Student: Which surface of the target, bacteriophytochrome cph2, does this minibinder cover?

Tutor: An exposed strand edge and the helices beside it. The binder's second strand pairs with that edge, while its helix lies across the target's helices. All structures and outcomes here are computed predictions, not measurements.

Student: Here are the starting sequences.

Target: MAVNVSARQFRQADFVDQLAAILRHSGAEPTRLKLELTESLVLDNVADTITKMNAIKRLGVTFSMDDFGTGYSSLSYLTRLPLDQIKIDRAFVNRLPDNQSDAVIAQTIVTMGRSLGLKVVAEGVENEAQYRFLDSHGCDGYQGYLFSRPLASDDFARFLKQRSS

Binder: MKEYIVALVVEDKDGKEIPMRLVFENITEKEFEKIKKEAIKWFEKIGEDSVENEGMKKYSIETEVRQ

Here is the predicted structure of the unmutated complex.
Amino acid sequence: MAVNVSARQFRQADFVDQLAAILRHSGAEPTRLKLELTESLVLDNVADTITKMNAIKRLGVTFSMDDFGTGYSSLSYLTRLPLDQIKIDRAFVNRLPDNQSDAVIAQTIVTMGRSLGLKVVAEGVENEAQYRFLDSHGCDGYQGYLFSRPLASDDFARFLKQRSS
Amino acid sequence: MKEYIVALVVEDKDGKEIPMRLVFENITEKEFEKIKKEAIKWFEKIGEDSVENEGMKKYSIETEVRQ
């Protein structure tokens, strides 16, 4: 049975102290740090992971879960995780809106994220049809191949209009 | 608003990549250079332990600036 090493390292007793030391030595404010973690990193031991995440959040750090929807995770643990954001994997965005399976999965992720008070950002958004589908379901932000950062829904709509003219 | 990113990517024995990313916003390039030095040292220790003691195939450390 393989053990997720990143999860073990994340849970080490000195992880929070090491992170805090890096922030202190560099002069970076913890409130400017977002930790992006994959779903698989979290799954190994949810209770211990929650304890560690809460300790890190007390520093002022926020959390984002990446590649969401690609694993076999229990939705019950999402309500317990102190997340601030989830990111919809491009695999579920690429064929929107025409692919019914992907559309259902993407819609479900957006609805769930909103219900949990999480910011939902979609990756791999390349065209207006994908954008309109996600926006109509309440997605909060977008990132495509032409971007290096998530954009708020209004900003992305303006970007698409510029490209289509 | 730029995002400054330093990431540890560990590859398990099946080739699956498991990233952990530190994403900083509203910092200067000078601040990021200091962060990057410290984070790389730390991530090297984690990455080496992962390969030597936990059965991972390899690791890499990546940096990126996103607009």

Each mutant is compared with the parent, the best design so far. I'm tempted to drop L22->I from the panel. Would that mean missing a better binder?

Tutor: No, drop it; predicted binding declines sharply. L22, on the pairing strand, rests against target L33 and L35. With isoleucine, no reliable complex emerges. Both side chains are equally large and greasy, so branching next to the backbone probably fits poorly here.

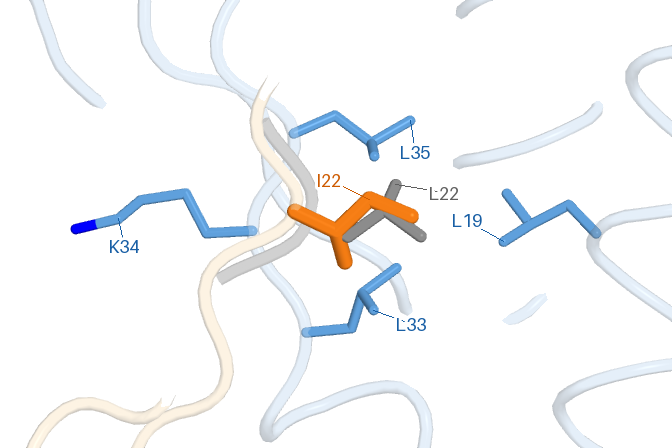
L22->I near target L19, L33, K34 and L35, with the old side chain gray, the new one orange and target residues blue. Only one of the repeated predictions is pictured each time, with dashes for its possible hydrogen bonds; a bond that most other predictions lack is treated as absent in the text.

Student: If F24->Y were made, would you call the result a stronger or weaker binder?

Tutor: Weaker, by prediction. F24, on the same strand, touches target L23 and L33, while the mutant has no dependable placement. The added hydroxyl may be costly to bury among leucines.

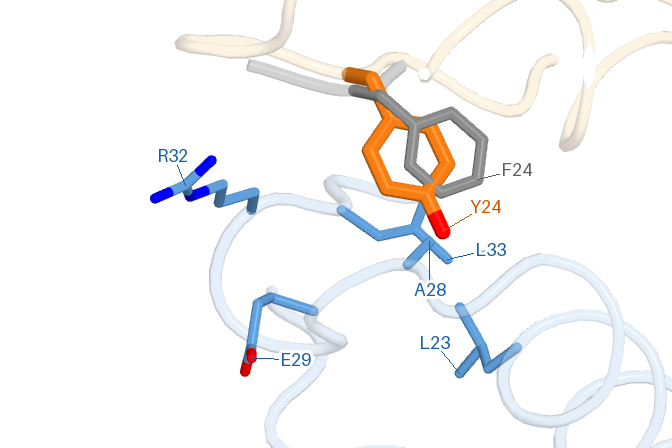
F24->Y near target L23, A28, R32 and L33.

Student: Tell me whether E3->R, K13->Q and F24->L together affect binding.

Tutor: They seem to: predicted binding weakens greatly, leaving no trustworthy pose. In the parent, first-strand E3 forms a salt bridge with target K34, which arginine could repel. Leucine removes the ring at 24, and loop residue K13 has no stable contact to lose. I can't divide the blame.

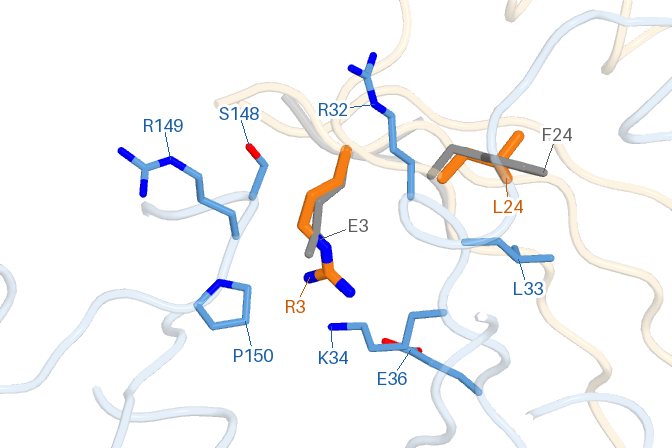
F24->L and E3->R, laid onto the parent's pose, near target R32, L33, K34 and E36.

Student: Would dropping the mutant with L22->F, E44->K and E54->Y mean missing a better binder?

Tutor: No; it is predicted to bind far worse, and its position is unresolved. Phenylalanine might crowd target L33 and L35, and tyrosine cannot keep the salt bridge from loop residue E54 to target R8. E44, on the helix, has no regular partner. No swap is isolated.

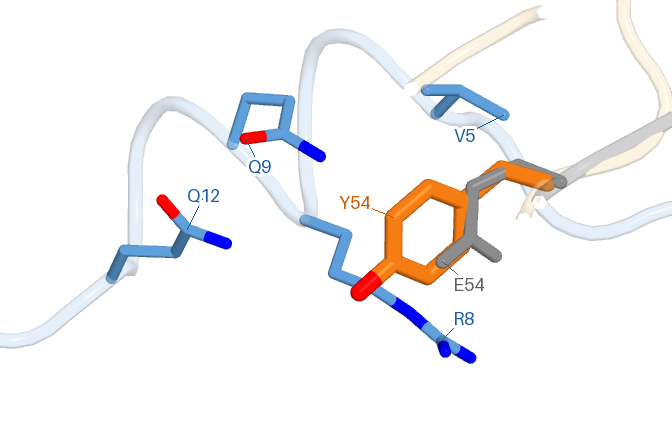
E54->Y, laid onto the parent's pose, near target V5, R8, Q9 and Q12.

Student: With R66->E, would you call the binder stronger or weaker?

Tutor: Weaker, the model says. Third-strand R66 pairs with target E36, though it also lies near the positive target K87. Glutamate only grazes target Q143, and the salt bridge from binder R21 to target D66 disappears too. Attraction to the acidic patch apparently outweighs repulsion from the lysine.

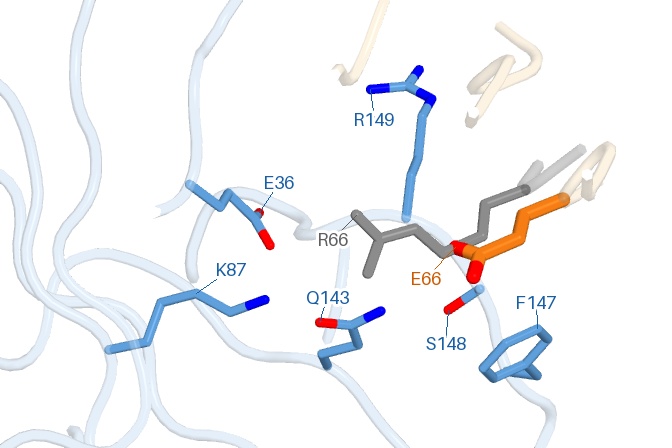
R66->E near target E36, K87 and Q143.

Student: Tell me whether F24->W affects binding.

Tutor: It seems to: predicted binding improves, and this becomes the parent. Tryptophan keeps target L33 but leaves L23. The binder shifts, bringing its E38 against target H25 and its V51 against target R163, while its L22 loses target L33. The gain may come from that repositioning. It also suggests that bulk was not tyrosine's problem.

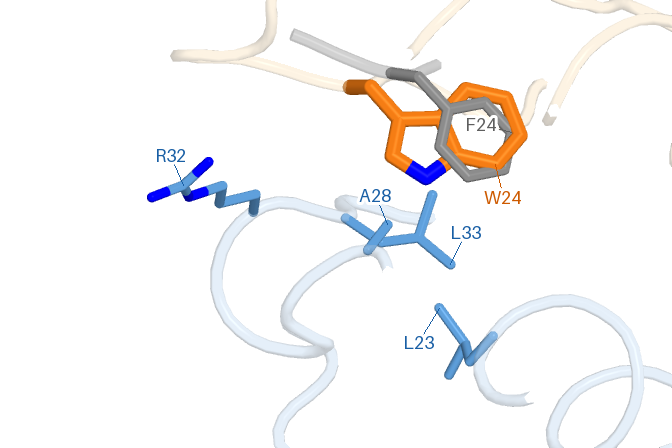
F24->W near target L23, A28, R32 and L33.

Student: I'm tempted to drop the mutant with R21->E, V23->I and E38->Q. Would I miss anything?

Tutor: No, predicted binding falls steeply, with no credible pose. In the parent, R21 and V23 make backbone hydrogen bonds to the target's strand, and helix residue E38 hydrogen-bonds to target H25. R21 also forms salt bridges with target E36 and D66, so reversing its charge is my main suspect, though it isn't tested alone.

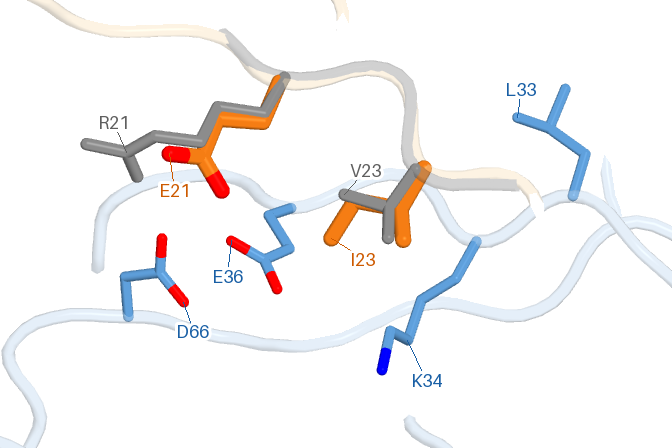
V23->I and R21->E, laid onto the parent's pose, near target L33, K34, E36 and D66.

Student: If I18->N, K36->R and S50->K were made, would the result be stronger or weaker?

Tutor: Weaker, as modelled. I18, on the pairing strand, leans on target N4, whereas asparagine just brushes S40. On the helix, positions 36 and 50 lose their faint contacts with target D155 and Q9, and the binder moves. Lost nonpolar packing could contribute, but the swaps can't be separated.

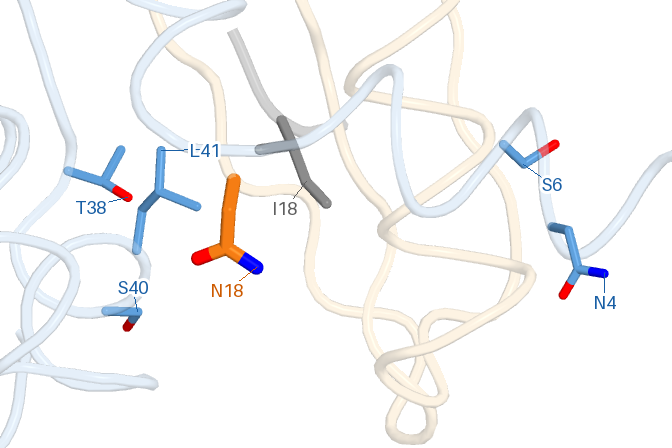
I18->N near target N4, S6, T38 and S40.

Student: Tell me whether E3->Y, W24->F and E52->K affect binding.

Tutor: They don't appear to; the prediction is about level, so the parent stays. Position 3 trades its salt bridge with target K34 for packing on target R149 and P150. F24 regains target L23, while helix position 52 loses its salt bridge with target R163. Gains and losses may cancel in the shifted pose.

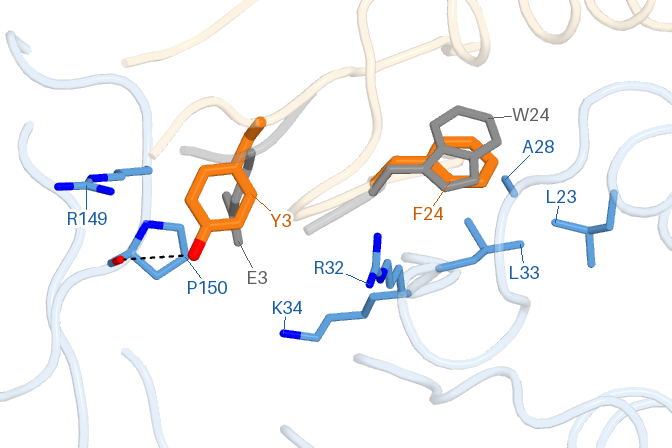
W24->F and E3->Y near target L23, L33, K34, R149 and P150.

Student: Would dropping the mutant with E38->Q, I46->W and R66->K cost me a better binder?

Tutor: No, expected binding is much weaker, and the binder finds no convincing position. In the parent, E38 meets target H25, helix residue I46 meets target Q9, and R66 reaches target E36 and Q143. Tryptophan might be too bulky or lysine too short; neither idea is tested separately.

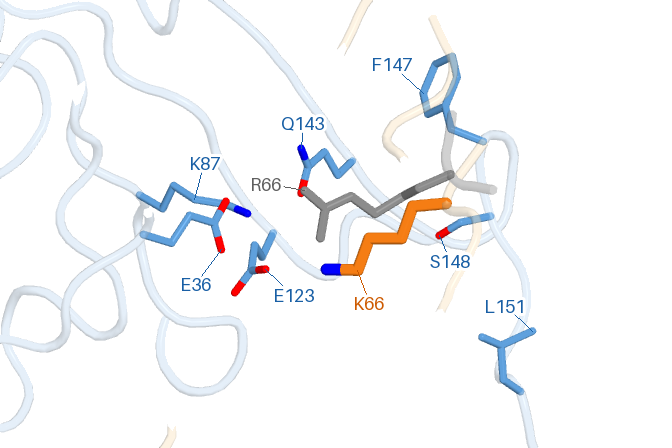
R66->K near target E36, K87 and Q143.

Student: Would you call P19->A stronger or weaker?

Tutor: Weaker, in the prediction. P19, on the pairing strand, sits against target T38, which alanine scarcely reaches. The binder slips, and its R21 loses the salt bridge with target E36. Proline's ring probably supplies both packing and backbone rigidity.

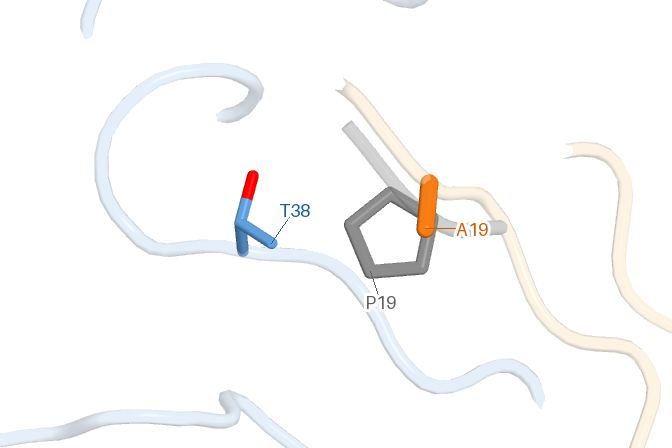
P19->A beside target T38.

Student: Tell me whether W42->A affects binding.

Tutor: It seems to: computed binding weakens. From the binder's helix, W42 covers target F15, Q18, L19 and I22, and alanine retains only I22. The binder resettles and gains contacts along its pairing strand, but these apparently can't replace a broad ring on a largely hydrophobic patch.

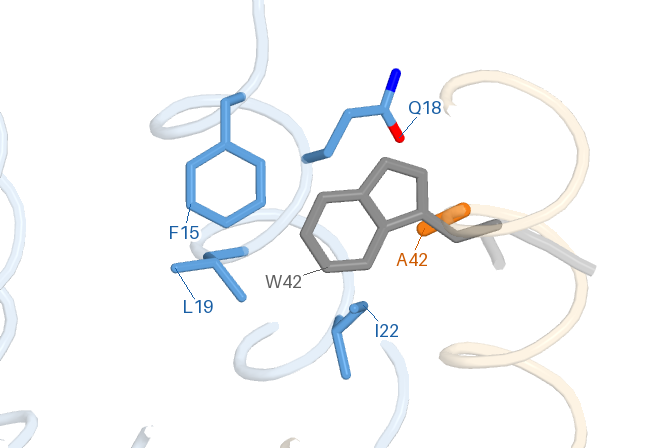
W42->A near target F15, Q18, L19 and I22.

Student: I'm tempted to drop the mutant with W24->F, A39->L and S50->L. Would that mean missing a better binder?

Tutor: Yes, keep it; it is predicted to bind better and becomes the parent. F24 still touches target L33. On the helix, A39 and S50 hardly reach the target, but L39 presses on target I22 and L50 on target R8 and Q9. The binder shifts, adding contacts from its L8, V10 and I18 to target Q9, though R21 loses its salt bridge with target E36. The leucines plausibly fill gaps, but the credit belongs to the set.

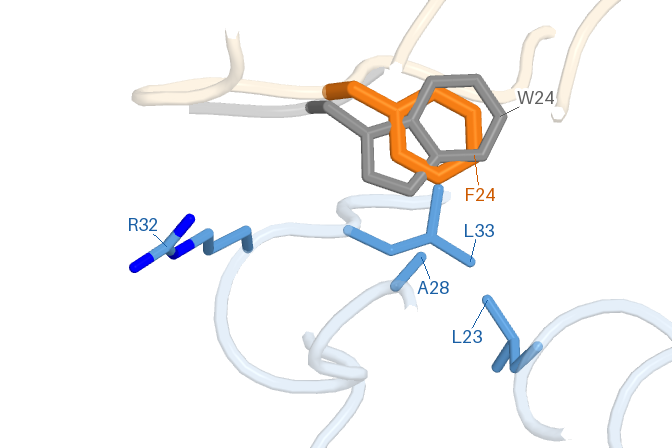
W24->F near target L23, A28, R32 and L33.

Student: If F24->L, W42->T and E54->Y were made, would the binder be stronger or weaker?

Tutor: Far weaker by prediction, without a reliable pose. The swaps remove the ring on target L33, the ring across target F15, Q18, L19 and I22, and the salt bridge with target R8. Shrinking W42 is a likely contributor, given the alanine result.

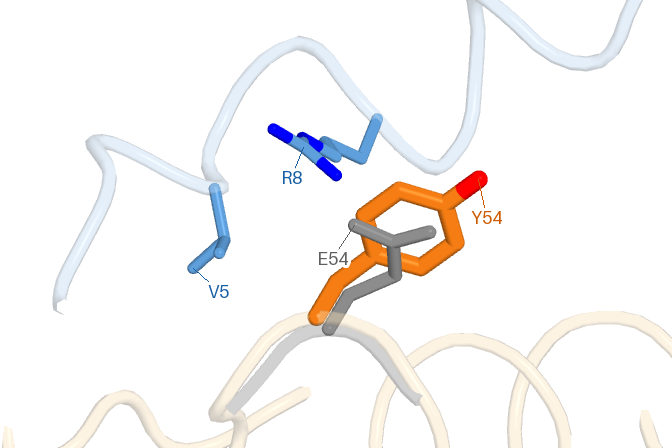
E54->Y, laid onto the parent's pose, near target V5 and R8.

Student: Tell me whether I61->V affects binding.

Tutor: It seems to: predicted binding improves, so it is carried forward. Neither residue at this third-strand position makes lasting contact with the target. Binder M20 gains target L35, and binder K34 loses target S26. The contacts don't really explain the improvement.

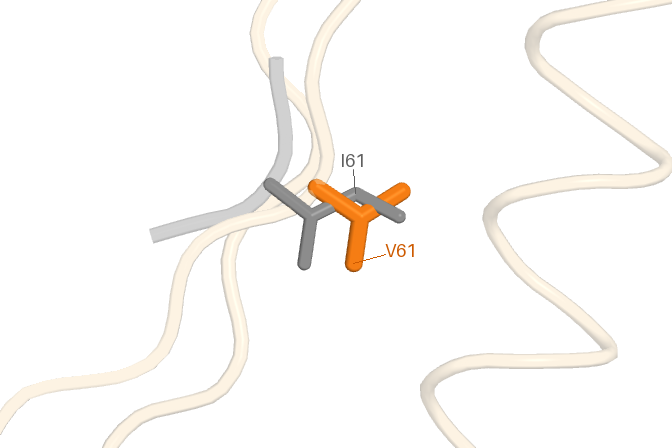
I61->V, with no target residue close enough to draw.

Student: Would dropping the mutant with E25->F, F43->L and E54->Q mean missing a better binder?

Tutor: Yes, keep all three; predicted binding improves. Loop position 25 keeps its backbone hydrogen bond to target R32 and exchanges a salt bridge with target K34 for packing on target R32, L33 and K34. Q54 gives up salt bridges with target R8 and R11, only skimming R8 and Q12. Helix position 43 has no consistent target contact either way. A ring lying along the nonpolar stems of arginine and lysine could explain the gain, but that swap isn't isolated.

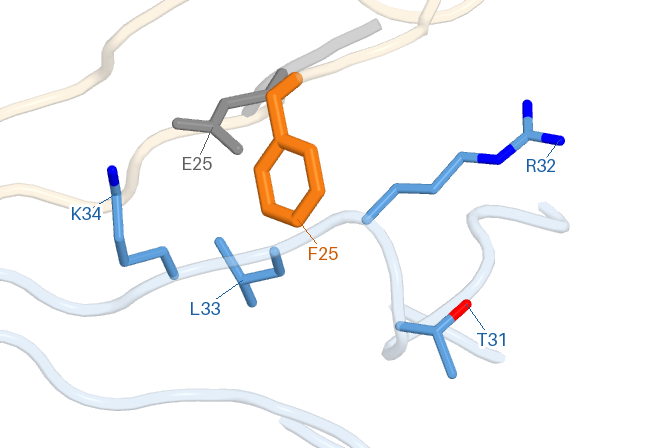
E25->F near target T31, R32, L33 and K34.

Student: Which design is best overall?

Tutor: That last mutant, with a confidently modelled interface and far better predicted binding than the start. It carries E25->F, A39->L, F43->L, S50->L, E54->Q and I61->V, with position 24 back to phenylalanine.

Final binder: MKEYIVALVVEDKDGKEIPMRLVFFNITEKEFEKIKKELIKWLEKIGEDLVENQGMKKYSVETEVRQ

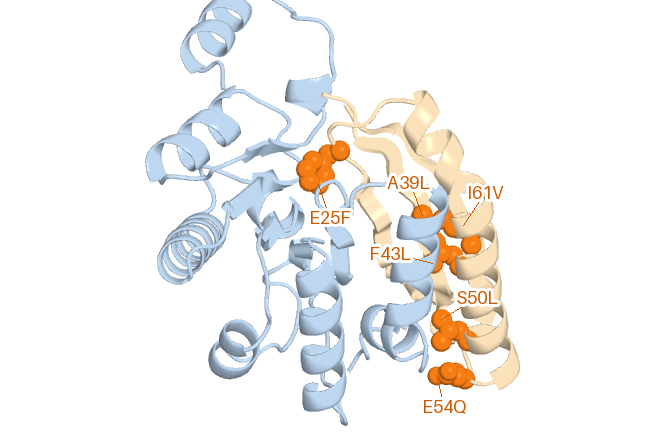
The final complex, with the target pale blue, the binder pale orange and side chains that differ from the start as orange spheres.

Student: So what does this target want from a binder?

Tutor: The predictions favor backbone pairing of binder positions 21, 23 and 25 with target E36, K34 and R32. Along that strand they favor proline at 19 against target T38, leucine at 22 against L33 and L35, and phenylalanine or tryptophan at 24 against L33. Arginines at 21 and 66 suit the target's acidic D66 and E36.

On the binder's helix, they favor tryptophan at 42 over the patch around target F15, L19 and I22. Leucines at 39 and 50 and phenylalanine at 25 add packing, though each is supported only in combination. Valine at 61 helps for unclear reasons.

They disfavor isoleucine at 22, tyrosine at 24, alanine at 19 or 42, and glutamate at 66 and probably at 21. The salt bridges from positions 25 and 54 look expendable, at least when packing is added.